Q: The target is an SCP domain-containing protein from Scleractinia.

Target sequence: MGGILWTISLLAVFTLANGQNYGTYGDITPFEVQGLLYHNLHRKVHETPDLRLDHELSLQAARYAQQIAQRLSVKHSPISSRPGQAENIFLRCKAFSTGVSAFEAVREWYSTVCHWDFDKPIPVNEKGKPFGKIVWRTNQQLGIGRANFPVDKFNCTAVVARYRPYLNQQNYIENVPKGKFVPTGCRYINAVDNDQFIVNPEPGDGCQKISGFKGQMLHESSSCTIKKLFAIFGASVRRGKQGFSVVL

Starting minibinder sequence: MSLKEEYEKVKDELKDAFSRFLIKLESFLFDVKYGEADKKKIKKLEEMFKRVLRLYRKYKKLKKLVEEEEKK

A: All structures and binding effects here come from computation, not measurement.

Q: Is complex formation favoured or disfavoured by arginine in place of the binder's Ile23?

A: Strongly disfavoured, by prediction. Ile23, on the first helix, rests against the target's Val151. The candidate has no reliable modelled placement, but a long, charged side chain probably suits this nonpolar spot poorly.

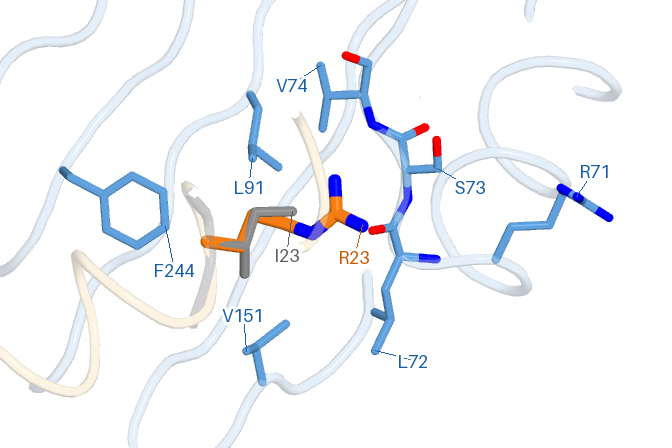
Arginine (orange) in place of Ile23 (gray), overlaid on the baseline pose, with target residues including Leu72, Val151 and Phe244 in blue. Throughout, dashed lines are the polar contacts of just the one model drawn; only those that persist from model to model count as bonds in the text.

Q: Is binding worse or better with tyrosine in place of the binder's Glu46?

A: Predicted binding is far worse. Glu46, on the second helix, only grazes the target's Met217. With tyrosine no dependable complex emerges, and so faint a contact does not explain the loss.

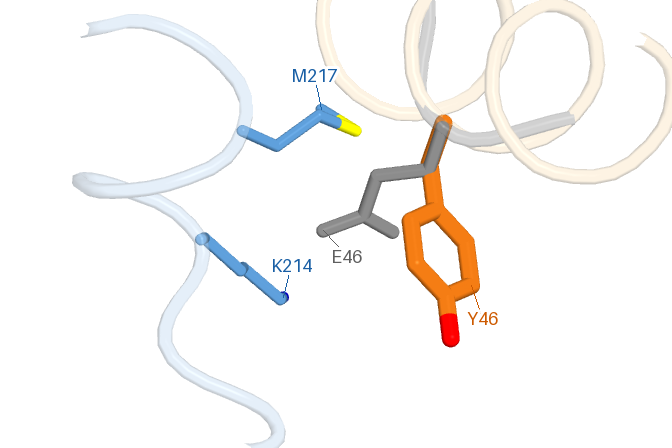
Tyrosine in place of Glu46, overlaid on the baseline pose near target Lys214 and Met217.

Q: How would alanine in place of Leu22 change the binder's engagement?

A: It leaves predicted engagement about unchanged. Leu22, on the first helix, lies against the target's Phe230 and Phe233, while alanine just brushes Phe230. Binder Phe18 gains target Ile226, and binder Ser19 loses target Phe233. The leucine's bulk seems dispensable.

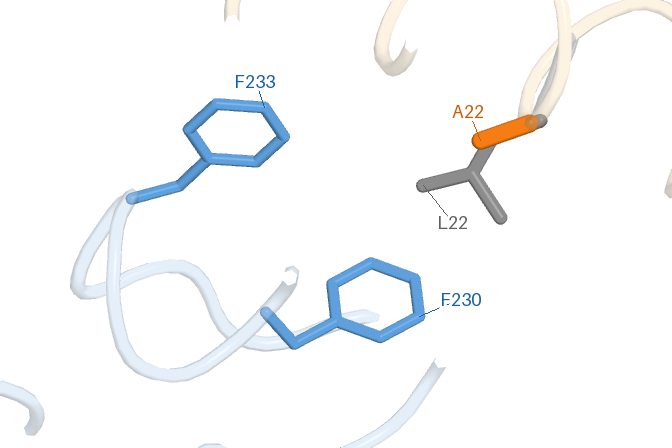
Alanine in place of Leu22, beside target Phe230 and Phe233.

Q: Is the candidate with arginine in place of Ser19 better, worse or the same as the baseline?

A: Worse, as modelled. Ser19, on the first helix, nestles against the target's Ser73, Val74 and Phe233 and hydrogen-bonds to the Val74 backbone. Arginine's placement is uncertain; it may be too large for this close approach.

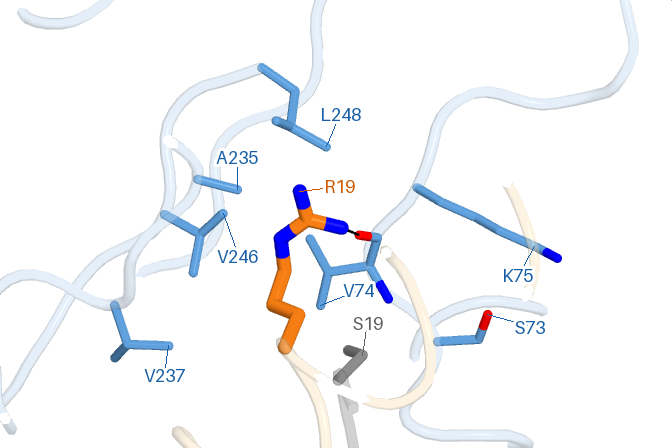
Arginine in place of Ser19, near target Ser73, Val74 and Lys75.

Q: Does serine in place of the binder's Leu22 favour or disfavour complex formation?

A: The prediction favours it, and this becomes the baseline. Like alanine, serine hardly reaches target Phe230 and brings the same shifts at binder Phe18 and Ser19. In addition, binder Leu14 meets target Phe233 and binder Phe21 meets target Ile226, so the benefit may come through neighbours.

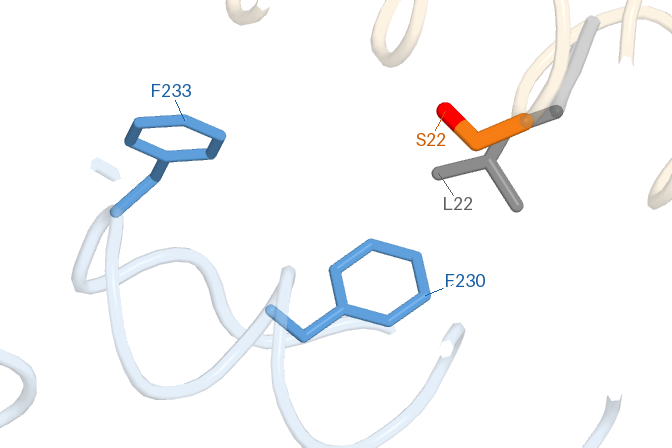
Serine in place of Leu22, beside target Phe230 and Phe233.

Q: Is binding worse or better with glycine in place of the binder's Phe30?

A: It is computed to be worse. This first-helix ring touches the target's Ala95, Phe96, Lys153, Phe154 and Gly243, whereas glycine only skims Phe154. A new contact between binder Arg20 and target Ser73 apparently cannot repay the lost packing.

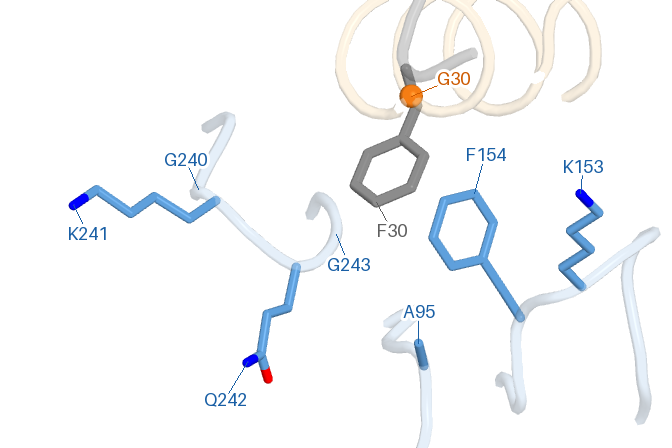
Glycine in place of Phe30, near target Ala95, Lys153 and Phe154.

Q: How would tyrosine in place of Asp16 change the binder's engagement?

A: It greatly weakens predicted engagement, leaving no trustworthy pose. Asp16, on the first helix, hydrogen-bonds to the target's Ser73 and forms a salt bridge with its Lys75. A bulky, neutral ring presumably cannot preserve that pairing.

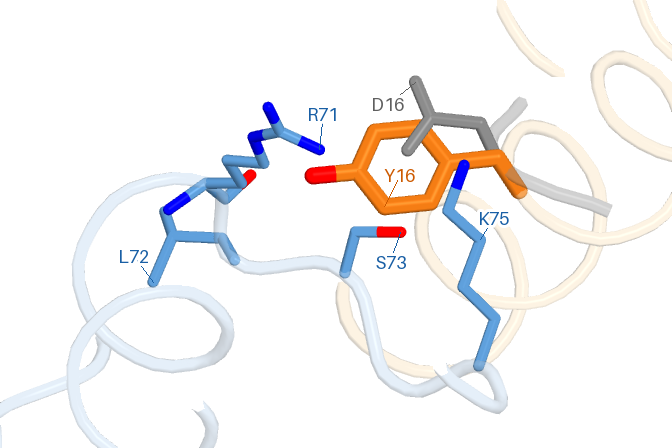
Tyrosine in place of Asp16, overlaid on the baseline pose near target Ser73 and Lys75.

Q: Is the candidate with glutamate in place of Ser27 better, worse or the same?

A: Far worse, by prediction, with no clear docking position. Ser27, on the first helix, hydrogen-bonds to the target's Asp152 and touches its Phe154. Glutamate would likely crowd the site and repel the aspartate.

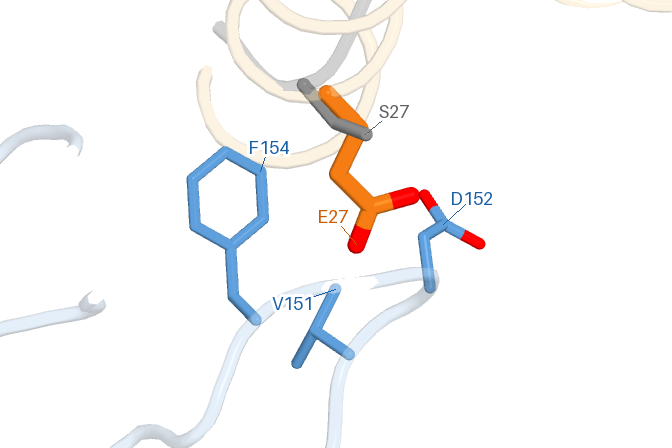
Glutamate in place of Ser27, overlaid on the baseline pose near target Asp152 and Phe154.

Q: Is complex formation favoured or disfavoured by glutamate in place of the binder's Ile42?

A: Favoured in the model, so the replacement is kept. Ile42, on the second helix, has no stable target partner, while glutamate leans on the target's Phe213. That may outweigh binder Phe30 losing touch with target Phe96.

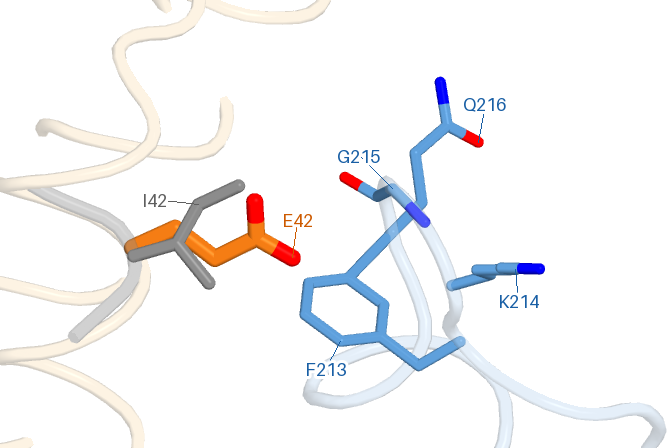
Glutamate in place of Ile42, near target Phe213, Lys214 and Gly215.

Q: Is binding worse or better with glycine in place of the binder's Arg20?

A: Neither; predicted binding is about the same, and arginine stays. From the first helix it hydrogen-bonds to the backbone of target Arg71 and touches target Ser73. Glycine merely brushes target Leu72, but binder Lys24 now rests on that leucine, perhaps compensating.

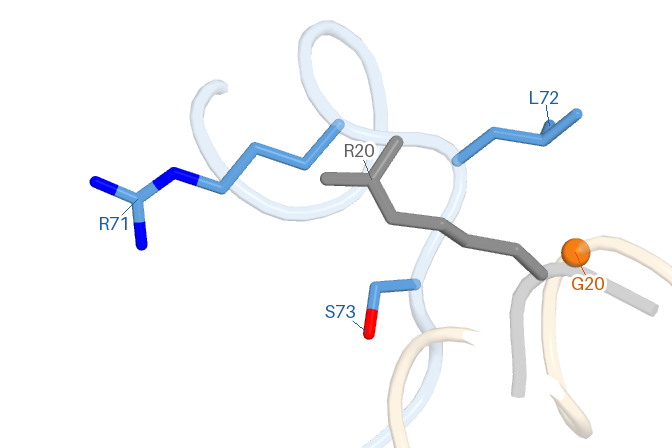
Glycine in place of Arg20, near target Arg71, Leu72 and Ser73.

Q: How would tyrosine in place of Phe28 change the binder's engagement?

A: It leaves modelled engagement essentially unchanged, and the baseline stands. Either ring at this first-helix position lies against the target's Phe213, so the added hydroxyl seems to offer little.

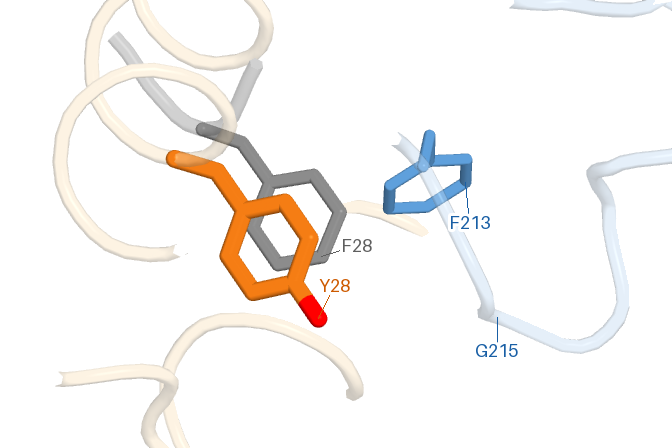
Tyrosine in place of Phe28, near target Phe213 and Gly215.

Q: Is the candidate with threonine in place of Phe30 better, worse or the same?

A: It is predicted to be worse. In this baseline the ring contacts the target's Lys153, Phe154, Gln242 and Gly243. Threonine keeps only Phe154, probably being too short to span the patch.

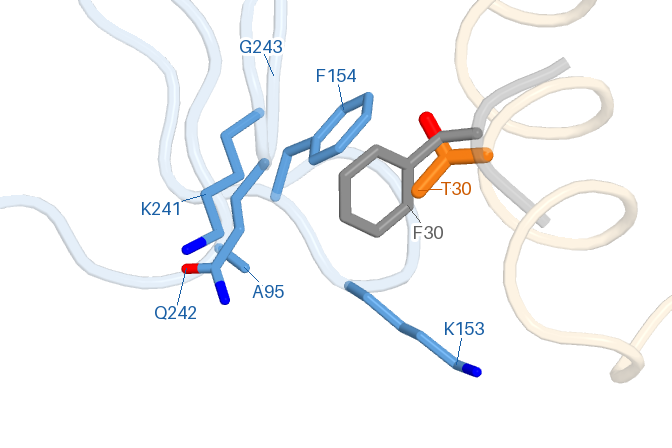
Threonine in place of Phe30, near target Lys153, Phe154 and Gln242.

Q: Does alanine in place of the binder's Lys11 favour or disfavour complex formation?

A: Neither; computed formation is roughly unaffected, and lysine stays. This first-helix residue scarcely reaches target Phe233, and alanine has no lasting contact. Binder Glu42 gains hydrogen bonds to the backbone of target Lys214 and Gly215, without evident benefit.

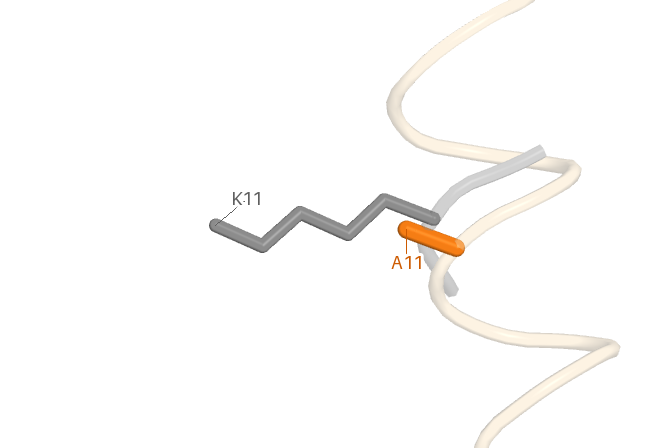
Alanine in place of Lys11, with no target residue close enough to draw.

Q: Is binding worse or better with leucine in place of the binder's Glu42?

A: Worse, by prediction. Both side chains touch target Phe213, while binder Phe30 regains target Phe96 and loses target Gln242. Since isoleucine and leucine both trail glutamate, its carboxylate probably matters, perhaps by pairing with the nearby target backbone.

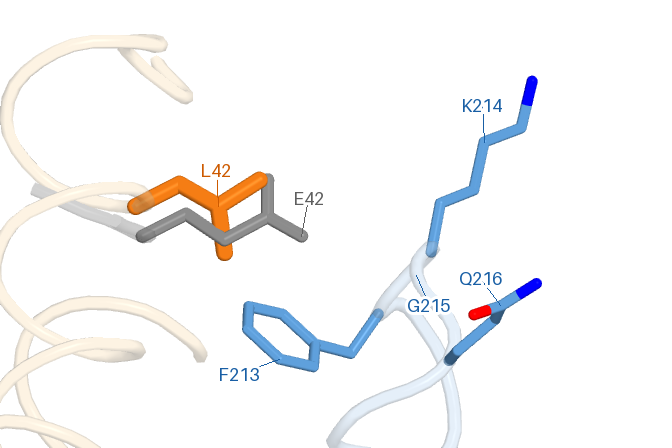
Leucine in place of Glu42, near target Phe213, Lys214 and Gly215.

Q: How would glutamine in place of Lys15 change the binder's engagement?

A: It strengthens predicted engagement and joins the baseline. On the first helix, both residues lie against the target's Lys75 and Phe233, so glutamine may ease repulsion from that lysine. Binder Lys11, Phe30 and Glu42 also gain contact with target Phe233, Phe96 and the Gly215 backbone respectively, while binder Phe18 leaves Phe233.

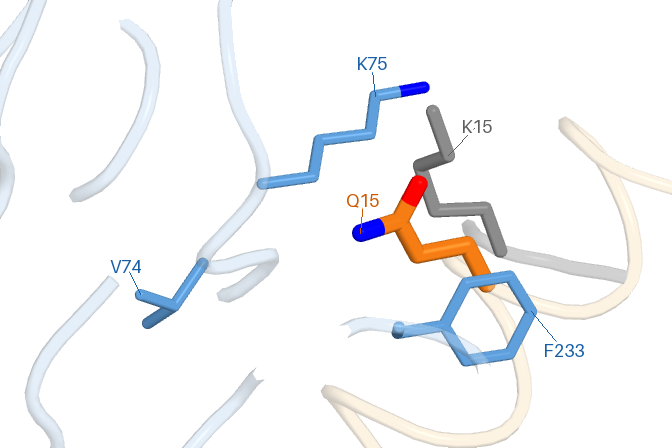
Glutamine in place of Lys15, near target Val74, Lys75 and Phe233.

Q: Is the candidate with glutamate in place of Lys39 better, worse or the same?

A: Better, as modelled, and it is carried forward. Lys39, on the second helix, has no consistent contact, whereas glutamate meets target Phe213. Binder Phe28 shifts from Phe213 to target Gly212 and Met217, and binder Glu42 also reaches Gly212. Binder Leu29 loses target Ile210, and binder Lys41 loses its salt bridge to target Asp152. The gain may reflect a better overall fit against the Phe213 loop.

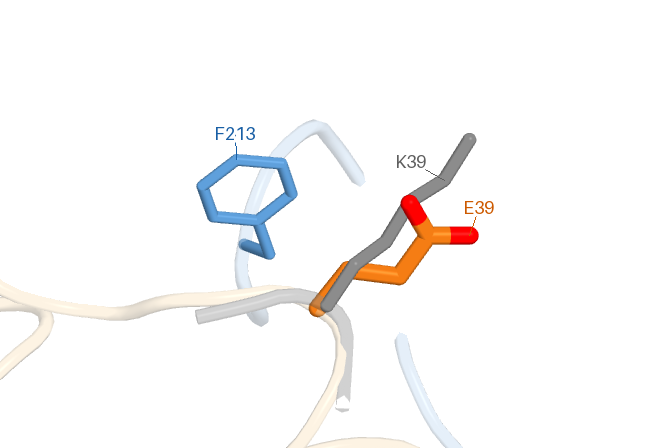
Glutamate in place of Lys39, beside target Phe213.

Q: Is complex formation favoured or disfavoured by lysine in place of the binder's Phe30?

A: Strongly disfavoured in the prediction, with no credible bound arrangement. The baseline ring sits among the target's Ala95, Phe96, Lys153, Phe154 and Gln242. Like glycine and threonine, lysine lacks a broad aromatic face, and it may also repel Lys153.

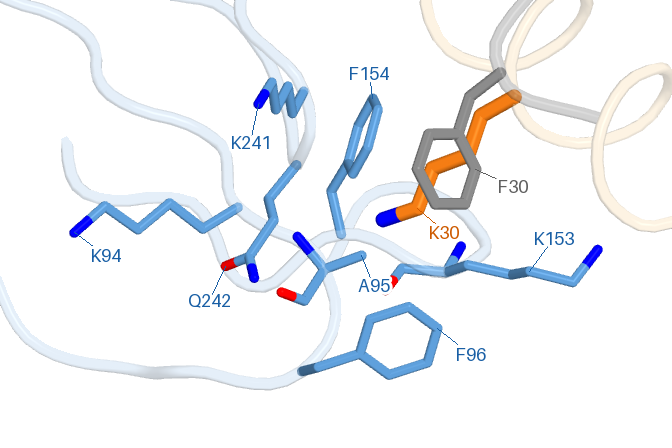
Lysine in place of Phe30, overlaid on the baseline pose near target Phe96, Lys153 and Phe154.

Q: Which design is best overall?

A: The one with serine in place of Leu22, glutamate in place of Ile42, glutamine in place of Lys15 and glutamate in place of Lys39. It is predicted to bind far better than the start, with a confidently modelled interface.

Final sequence: MSLKEEYEKVKDELQDAFSRFSIKLESFLFDVKYGEADEKKEKKLEEMFKRVLRLYRKYKKLKKLVEEEEKK

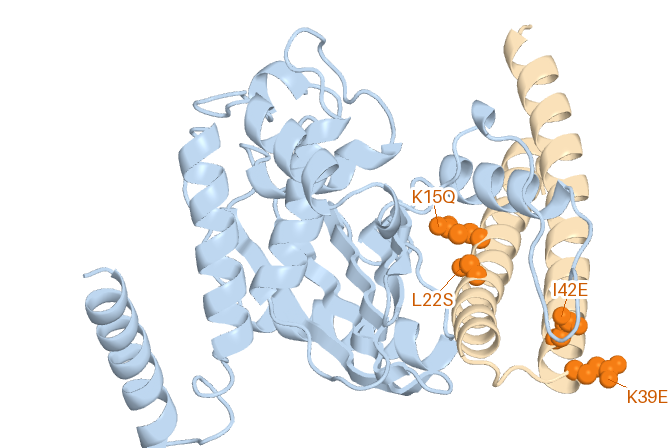
The final complex, with the target pale blue, the binder pale orange and the side chains that differ from the start as orange spheres.

Q: What does this target want from a binder?

A: On the binder's first helix, the predictions favour aromatic Phe30 against target Phe96 and Phe154, nonpolar Ile23 by target Val151, and acidic Asp16 by target Lys75. They favour small, hydrogen-bonding serines at 19 and 27, facing the target's Val74 backbone and Asp152, along with serine at 22 and neutral glutamine at 15. On the second helix they prefer glutamates at 39, 42 and 46, along the target loop from Gly212 to Leu218.

Binder positions 11, 20 and 28 tolerate the replacements tried. The predictions argue against long, charged side chains at 19, 23 and 27, tyrosine at 16 or 46, leucine or isoleucine at 42, and giving up the ring at 30.